# Fitting an antibody to a charged surface with an aromatic patch

How does an antibody grip a surface where acidic and basic side chains crowd around a patch of aromatic rings? Charges need partners or water, while rings favor close nonpolar contact. That is the problem posed by this site on a DUF6894 domain-containing protein from Bradyrhizobium. All structures and binding effects here are computed, not measured in a laboratory.

Target sequence: MRFYFDYQDSAGIILDDQGEELSDLAAARDAAMRYLAEGIRDHSPSGLTDKLSVFVRTRDVPIMTVSATIEVTAATPSGIDRKLS

Starting antibody Fv: VH: QVQLVQSGAEVKKPGASVKVSCKASGYTSTNDWIHWVRQAPGQGLEWMGRINLRSPMRKYAPRLQDRVTMTRDTSTSTVYMELSSLRSEDTAVYYCARDVKDSPTVMEYWGQGTTVTVSS VL: DVVMTQSPLSLPVTLGQPASISCKSSQSLEDSDGEIYLNWFQQRPGQSPRRLIYEASNRASGVPDRFSGSGSGTDFTLKISRVEAEDVGVYYCMQSLASPDTFGQGTRLEIK

This is the structural model for those sequences.
């Protein structure tokens, strides 16, 4: 079965035009988790909170979504948020 | 006009790492896949992996996945292939190759190749 | 991994004569939607590879019409109707259906 992995972050969505032939839904989930992990690794902070998503589909049918939320919290004595840079 | 320009030749010792760059110019499509393919002297072609310039998607050949890392700099349209723990059998010409969207797959444009020599 | 097997590995050809290269895959290269993920590349001496054929039978841009590809399933063929001196080099088939992408061993075409 051919699965497609669309990627979304704060900049928008990129549709997968290649797809990948995989044996089952578990293989597709494992691939999506790997792509999500690469997205986290590559991520340049745009703020203190970002959401990254991988949408798994066949050509026309949504299958599953894997997502991660990235939060950066500064420890400040005054309670004022500070961006880490 | 699509062009792929690779970094220059490298000479390395066993156990070192090498990082080869591939700068893509010319816009082609909504997706930008860059493949890395190597060719040992007198041998055939070996696919090493691919990385997308626009999304974090990448995939490595299982035989190399413990030693290869592909990264990108979207601001310069440049991808990098780093191969660690070099051995003499890693001596090869390393090519980058770019897909064109008007075909569902395939390395339509190729870089000039980068010779990596691993010698003790 | 999908194994790609080319034959012959060495192909001496008289100038102006036809040439034929076989490529066999260890599994079908057709996806569930019927697309075929077989490609042919040419590598001239001292040069980077160049795409010749995609989707088994479509010539890439700028490829002369003396090159043709055919086949389906697991059996594919590249033909050159009349070999010219510039055709000297190594020809590779490649599958891109299943990861990792895999190449055949190469067929070295030479003018005898």
């Amino acid at each position: 079965m051919r699965f497609y992995f669309d990627y979304q972050d704060s900049a928008g969505i990129i549709l997968d035009d290649q797809g990948e032939e995989l044996s089952d839904l578990a293989a597709a989930r494992d691939a999506a988790m790997r792509y999500l992990a690469e997205g986290i690794r590559d991520h340049s902070p745009s703020g203190l909170t970002d959401k990254l998503s991988v949408f798994v589909r066949t050509r026309d049918v949504p299958i599953m979504t894997v997502s991660a939320t990235i939060e950066v919290t500064a420890a400040t004595p005054s309670g004022i948020d500070r961006k880490l840079s | 006009q699509v062009q792929l320009v690779q970094s220059g030749a490298e000479v390395k010792k066993p156990g070192a790492s090498v990082k080869v760059s591939c700068k893509a110019s010319g816009y082609t499509s909504t997706n930008d896949w860059i493949h890395w393919v190597r060719q040992a002297p007198g041998q055939g072609l070996e696919w090493m992996g691919r990385i997308n310039l626009r999304s974090p998607m990448r995939k490595y050949a299982p035989r190399l996945q413990d030693r290869v890392t592909m990264t990108r700099d979207t601001s310069t349209s440049t991808v990098y292939m780093e191969l660690s723990s070099l051995r003499s059998e890693d001596t090869a010409v390393y090519y980058c190759a770019r897909d064109v969207k008007d075909s569902p797959t395939v390395m339509e444009y190729w870089g000039q190749g980068t010779t990596v020599t691993v010698s003790s | 991994d999908v194994v790609m097997t080319q034959s012959p590995l060495s192909l001496p050809v008289t100038l102006g004569q036809p040439a034929s290269i076989s490529c066999k895959s260890s599994q079908s290269l057709e996806d569930s939607d019927g697309e075929i993920y077989l490609n042919w590349f040419q590598q001239r001496p001292g040069q980077s590879p160049r795409r010749l054929i995609y989707e088994a039978s479509n010539r890439a841009s700028g490829v002369p019409d003396r090159f043709s590809g055919s086949g389906s399933g697991t059996d594919f063929t590249l033909k050159i109707s009349r070999v010219e001196a510039e055709d000297v080099g190594v020809y590779y088939c490649m599958q891109s259906l299943a990861s990792p992408d895999t190449f055949g061993q190469g067929t070295r075409l030479e003018i005898k």

Numbering is sequential along each chain, and antibody residues are marked heavy or light. Each variant is compared with the parent sequence, the best design up to that point.

## Heavy N to R at position 31, light D to Y at position 31

Heavy N31 hydrogen-bonds to target D17 and the backbone of target L15, while light D31 lies against target R2. Do larger side chains suit these spots?

Prediction: The variant ranks worse. The complex cannot be modelled reliably, so contacts offer no explanation.

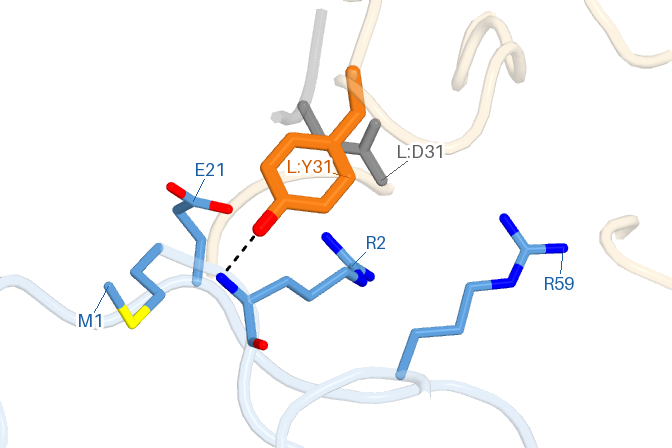
Light D to Y at position 31, with the old side chain gray, the new one orange, and target M1, R2, E21 and R59 blue. The close-ups each come from a single predicted structure, whose polar contacts are dashed; a bond that most other predictions lack is treated as absent in the text.

## Light L to F at position 97, light D to Y at position 101

In CDR-L3, light L97 touches target E21 and hydrogen-bonds through its backbone to target R2. Light D101 has no lasting contact. What do aromatic rings do here?

Prediction: The modelled interaction gets stronger, and this becomes the parent sequence. Light F97 keeps leucine's contacts, and light Y101 grazes target Q18. Removing a negative charge near an acidic surface may help, but neither substitution is tested alone.

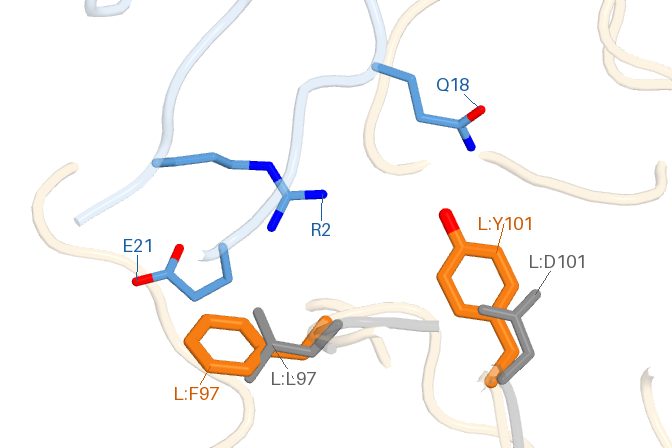
Light L to F at position 97 and D to Y at position 101, with target R2, Q18 and E21.

## Heavy R to M at position 50, heavy M to Y at position 57

In CDR-H2, heavy R50 skims target Q18, G19 and E20, and heavy M57 rests against target F5 and Y35. How do methionine and tyrosine fare in their places?

Prediction: The pair is predicted to be beneficial and is carried forward. Heavy Y57 contacts target F5, Y7 and Y35 and hydrogen-bonds to the backbone of the first two. Heavy M50 has no steady partner, and heavy S55 loses target I14. A better fit to the aromatic patch, removal of a poorly paired arginine, or both could be responsible.

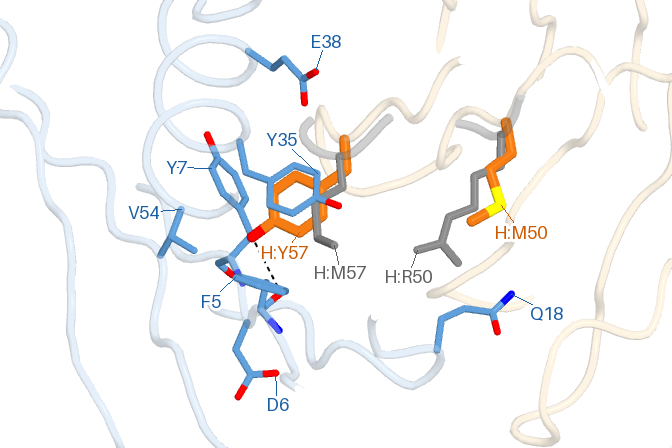
Heavy M to Y at position 57 and R to M at position 50, with target F5, Y7, Q18 and Y35.

## Heavy Y to W at position 57, heavy D to K at position 102

Heavy Y57 occupies the aromatic patch, while heavy D102 in CDR-H3 sits near the like-charged target D17. What follows from a bigger ring and a reversed charge?

Prediction: Binding is predicted to weaken. Heavy K102 touches target D17, and heavy W57 reaches target V54 but loses the hydrogen bond to target Y7. Tryptophan may be too bulky, though the lysine could also be responsible.

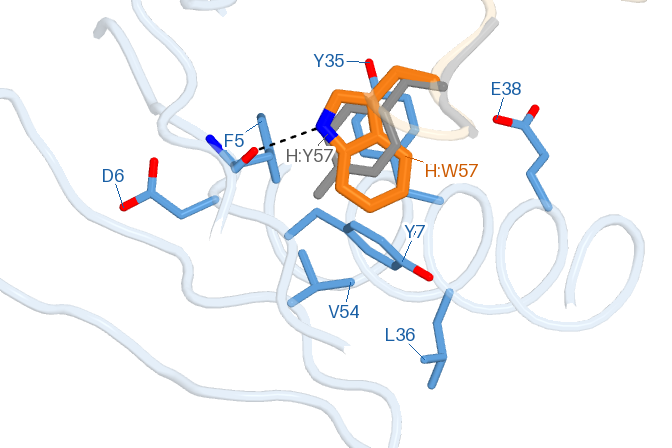
Heavy Y to W at position 57, with target F5, Y7, Y35 and V54.

## Heavy K to F at position 59, light Y to L at position 101

Heavy K59 in CDR-H2 forms a salt bridge with target E20, and light Y101 only brushes target Q18. Can nonpolar residues serve here?

Prediction: This variant ranks far worse, and its placement on the target is uncertain. Phenylalanine cannot form a salt bridge, which is a plausible cost.

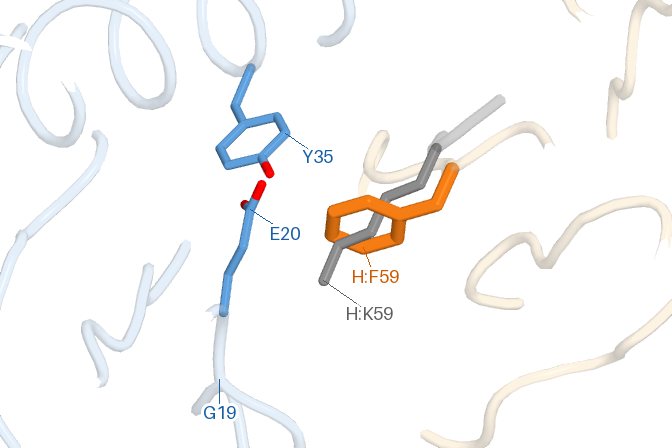
Heavy K to F at position 59, with target G19, E20 and Y35.

## Heavy K to F at position 59, light Y to Q at position 37

Heavy K59 pairs with target E20, while light Y37 in CDR-L1 lies against target R2 and hydrogen-bonds to it. How does the phenylalanine fare alongside a glutamine?

Prediction: The modelled interaction gets much weaker. Heavy F59 touches target E20 and Y35, and light Q37 disengages. Neighboring light residues gain contacts with target R2 and Y4, but light D31 loses a salt bridge to target R59. Both large setbacks remove heavy K59, which implicates its charge without isolating it.

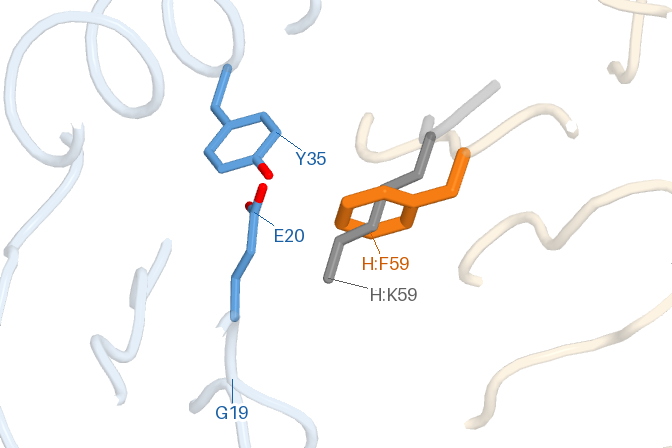
Heavy K to F at position 59, beside target G19, E20 and Y35.

## Heavy S to I at position 55, light D to I at position 33

Heavy S55 in CDR-H2 touches target Y7, and light D33 in CDR-L1 makes a salt bridge with target R59. What if both become isoleucine?

Prediction: The pair is predicted to be neutral and is not kept. Heavy I55 adds contact with target I14. Light I33 still touches target R59 without pairing charges, and light Y37 loses its hydrogen bond to target R2. Nonpolar gains may offset polar losses.

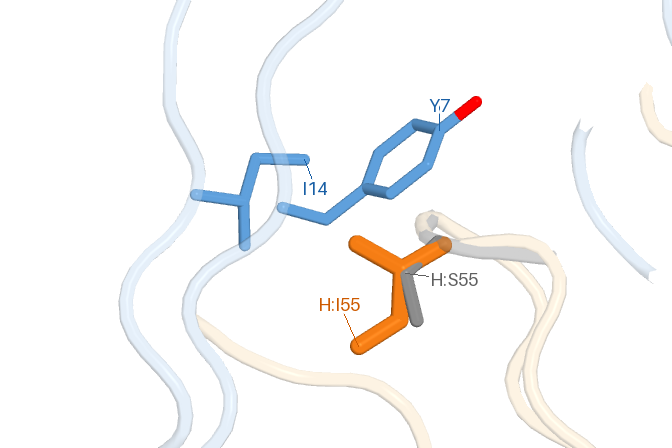
Heavy S to I at position 55, with target Y7 and I14.

## Heavy N to R at position 31, heavy R to V at position 54

Heavy N31 in CDR-H1 hydrogen-bonds to target L15 and D17, and heavy R54 leans on target I14. Do arginine by the acid and valine by the isoleucine suit the site?

Prediction: The variant ranks worse. Heavy R31 trades the hydrogen bonds for a salt bridge to target D17, heavy V54 keeps target I14, and heavy S55 shifts from target Y7 to I14. Both variants carrying heavy R31 fall behind, suggesting that compact asparagine fits better.

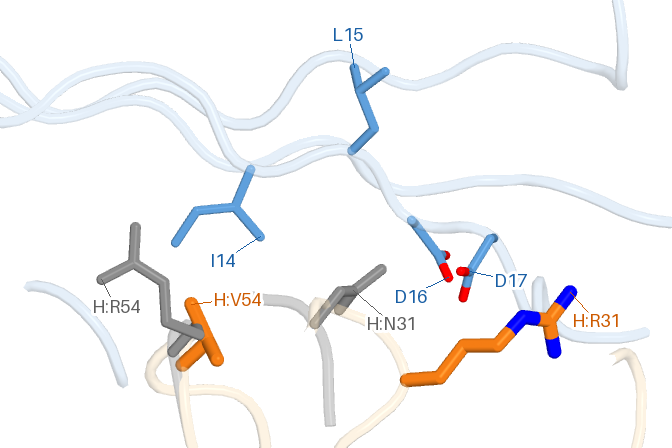
Heavy N to R at position 31 and R to V at position 54, with target I14, L15, D16 and D17.

## Heavy Y to K at position 57, light F to L at position 97

Heavy Y57 meets target F5, Y7 and Y35, and light F97 meets target R2 and E21. What happens with lysine at the first site and leucine restored at the second?

Prediction: These substitutions are predicted to be deleterious. Heavy K57 gains a salt bridge to target D16 but loses the packing against target F5 and all contact with Y7. Light L97 keeps the same partners, while light D31 loses its bridge to target R59. A charge may suit this patch poorly, though the reversion could contribute.

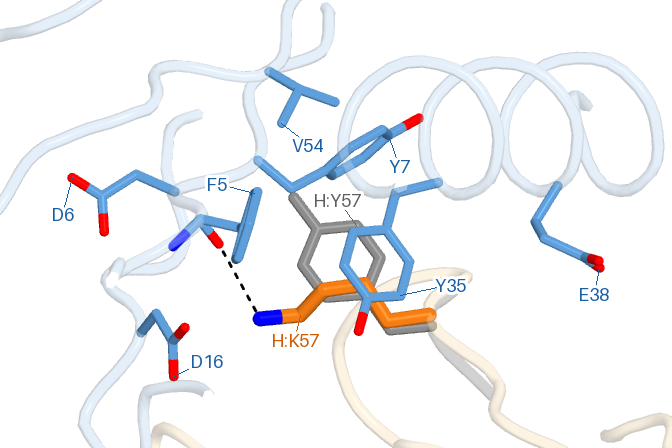
Heavy Y to K at position 57, with target F5, Y7, D16 and Y35.

## Heavy W to Y at position 33, heavy Y to I at position 57

Heavy W33 in CDR-H1 rests on target Q18, while heavy Y57 engages both rings and backbone in the aromatic patch. Can smaller side chains stand in?

Prediction: The variant ranks about the same, and the parent sequence stays. Heavy Y33 keeps target Q18, and heavy I57 retains only target Y35. Heavy P56 exchanges target D42 for Y35, and heavy N31 loses its hydrogen bond to target D17. Tyrosine's backbone bonds appear dispensable here, so nonpolar character and fit may matter more.

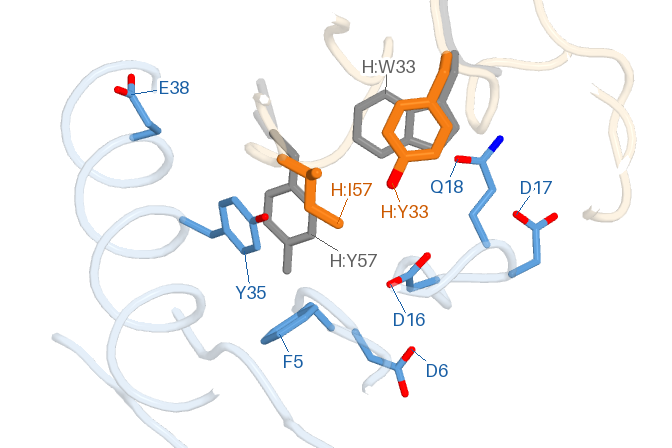
Heavy Y to I at position 57 and W to Y at position 33, with target F5, Q18 and Y35.

## Heavy D to S at position 99, light Y to W at position 37

Heavy D99 in CDR-H3 hydrogen-bonds to target Q18, as light Y37 does to target R2. How do serine and tryptophan compare?

Prediction: The modelled interaction gets weaker. Heavy S99 has no lasting contact, and light W37 touches target R2 without a hydrogen bond. Losing both polar links together is the likely cost.

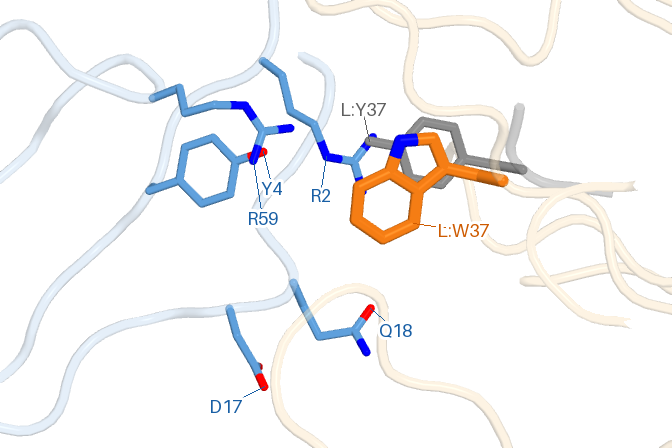
Light Y to W at position 37, with target R2, Y4 and R59.

## Heavy S to R at position 103, light A to S at position 60

Neither heavy S103 in CDR-H3 nor light A60 in CDR-L2 touches the target consistently. Does changing them matter?

Prediction: The pair is predicted to strengthen binding and joins the parent sequence. Heavy R103 only grazes target D17, and light S60 remains unengaged. Elsewhere, heavy S55 gains target I14 and heavy P104 gains target Q18. Attraction to the acidic surface or a loop adjustment may help, but the contacts do not settle the cause.

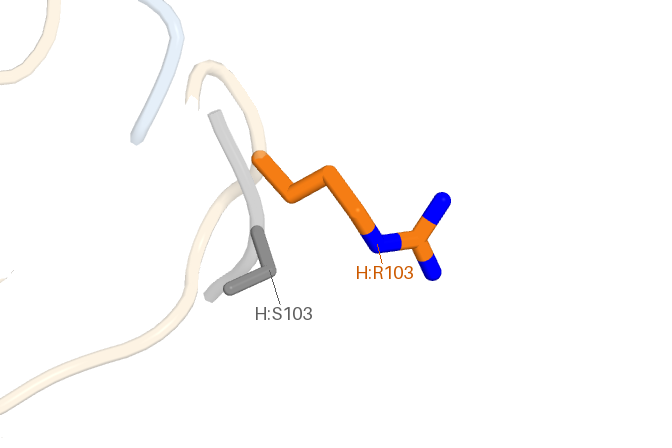
Heavy S to R at position 103, with no target residue near enough to draw.

## Heavy D to N at position 102, heavy P to K at position 104

Heavy D102 brushes target D17, and heavy P104 sits against target Q18. What does a still more positive CDR-H3 do?

Prediction: It ranks worse. Neither new residue holds a contact, heavy S55 loses target I14, and heavy R103 approaches the like-charged target R59. Light E35 does gain a salt bridge to target R59, and light Y101 a hydrogen bond to target Q18. Replacing the rigid proline may unsettle the loop.

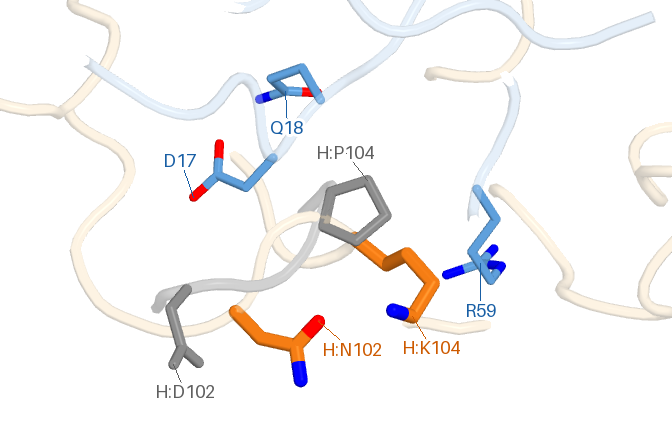
Heavy P to K at position 104 and D to N at position 102, with target D17, Q18 and R59.

## Heavy T to S at position 30, heavy D to S at position 102

Heavy T30 and D102 both make only glancing contact with target D17. What is the effect of serine at each?

Prediction: The modelled interaction is essentially unchanged, and the variant is not kept. Heavy S102 settles against target D17, which heavy S30 still skims. Among other shifts, heavy R103 hydrogen-bonds to target Y4 but nears the positive target R2, and heavy P104 loses target Q18. Gains and losses may cancel.

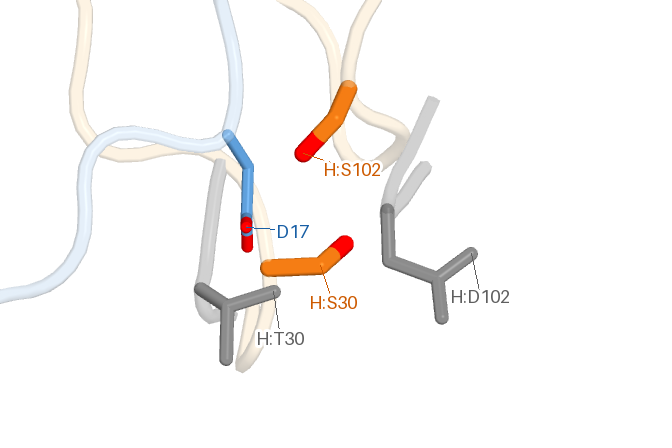
Heavy D to S at position 102 and T to S at position 30, with target D17 and the old binder laid onto the new pose.

## Heavy S to G at position 55, heavy V to L at position 106

Heavy S55 lies against target Y7 and I14, while heavy V106 in CDR-H3 just reaches target Q18. How do glycine and leucine fare?

Prediction: They are predicted to be strongly deleterious. Heavy G55 scarcely meets target I14, and heavy L106 has no steady partner. Heavy R54, P56 and Y57 lose packing against target I14, D42 and Y7 respectively, although heavy Y57 and light Y101 gain hydrogen bonds. Losses along CDR-H2 suggest that flexible glycine loosens the loop, but leucine may share the blame.

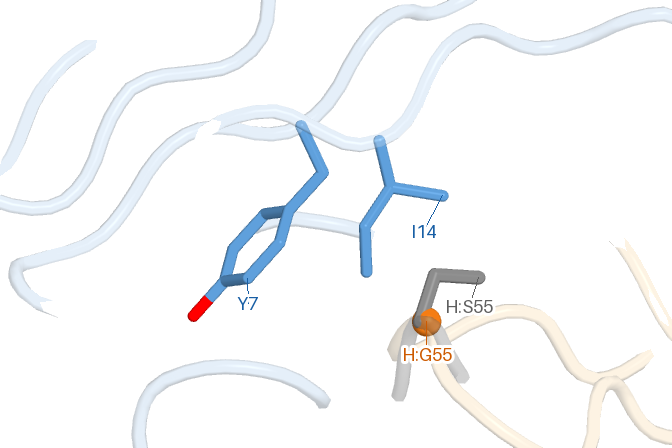
Heavy S to G at position 55, with target Y7 and I14.

## What this target wants

The best design overall: VH: QVQLVQSGAEVKKPGASVKVSCKASGYTSTNDWIHWVRQAPGQGLEWMGMINLRSPYRKYAPRLQDRVTMTRDTSTSTVYMELSSLRSEDTAVYYCARDVKDRPTVMEYWGQGTTVTVSS VL: DVVMTQSPLSLPVTLGQPASISCKSSQSLEDSDGEIYLNWFQQRPGQSPRRLIYEASNRSSGVPDRFSGSGSGTDFTLKISRVEAEDVGVYYCMQSFASPYTFGQGTRLEIK

It carries heavy M50, Y57 and R103 with light S60, F97 and Y101. It ranks far better than the start, and its interface is predicted with moderate confidence.

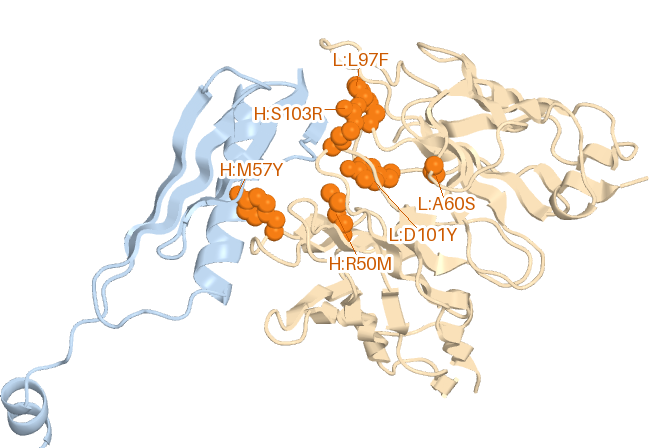
The final complex, with the target pale blue, the binder pale orange, and side chains that differ from the start as orange spheres.

The predictions favor an interface built around CDR-H2. Heavy positions 54 to 57 cover target F5, Y7, I14 and Y35, with an uncharged side chain such as tyrosine or isoleucine at 57. Around them, positive residues meet the acids: heavy K59 pairs with target E20, heavy R58 with target E38 and D42, and heavy framework R72 with target D42.

At the edges, they favor compact, polar heavy N31 by target D17, an aromatic at heavy 33 against target Q18, and light Y37 and F97 around target R2 and E21. In CDR-H3, they favor keeping heavy D99, R103 and P104.

Since substitutions come in pairs, the warnings are inferences. The strongest are against removing the charge at heavy 59 and placing glycine at heavy 55, followed by arginine at heavy 31, tryptophan or lysine at heavy 57, and replacing light Y37. An added contact or salt bridge does not by itself assure stronger predicted binding.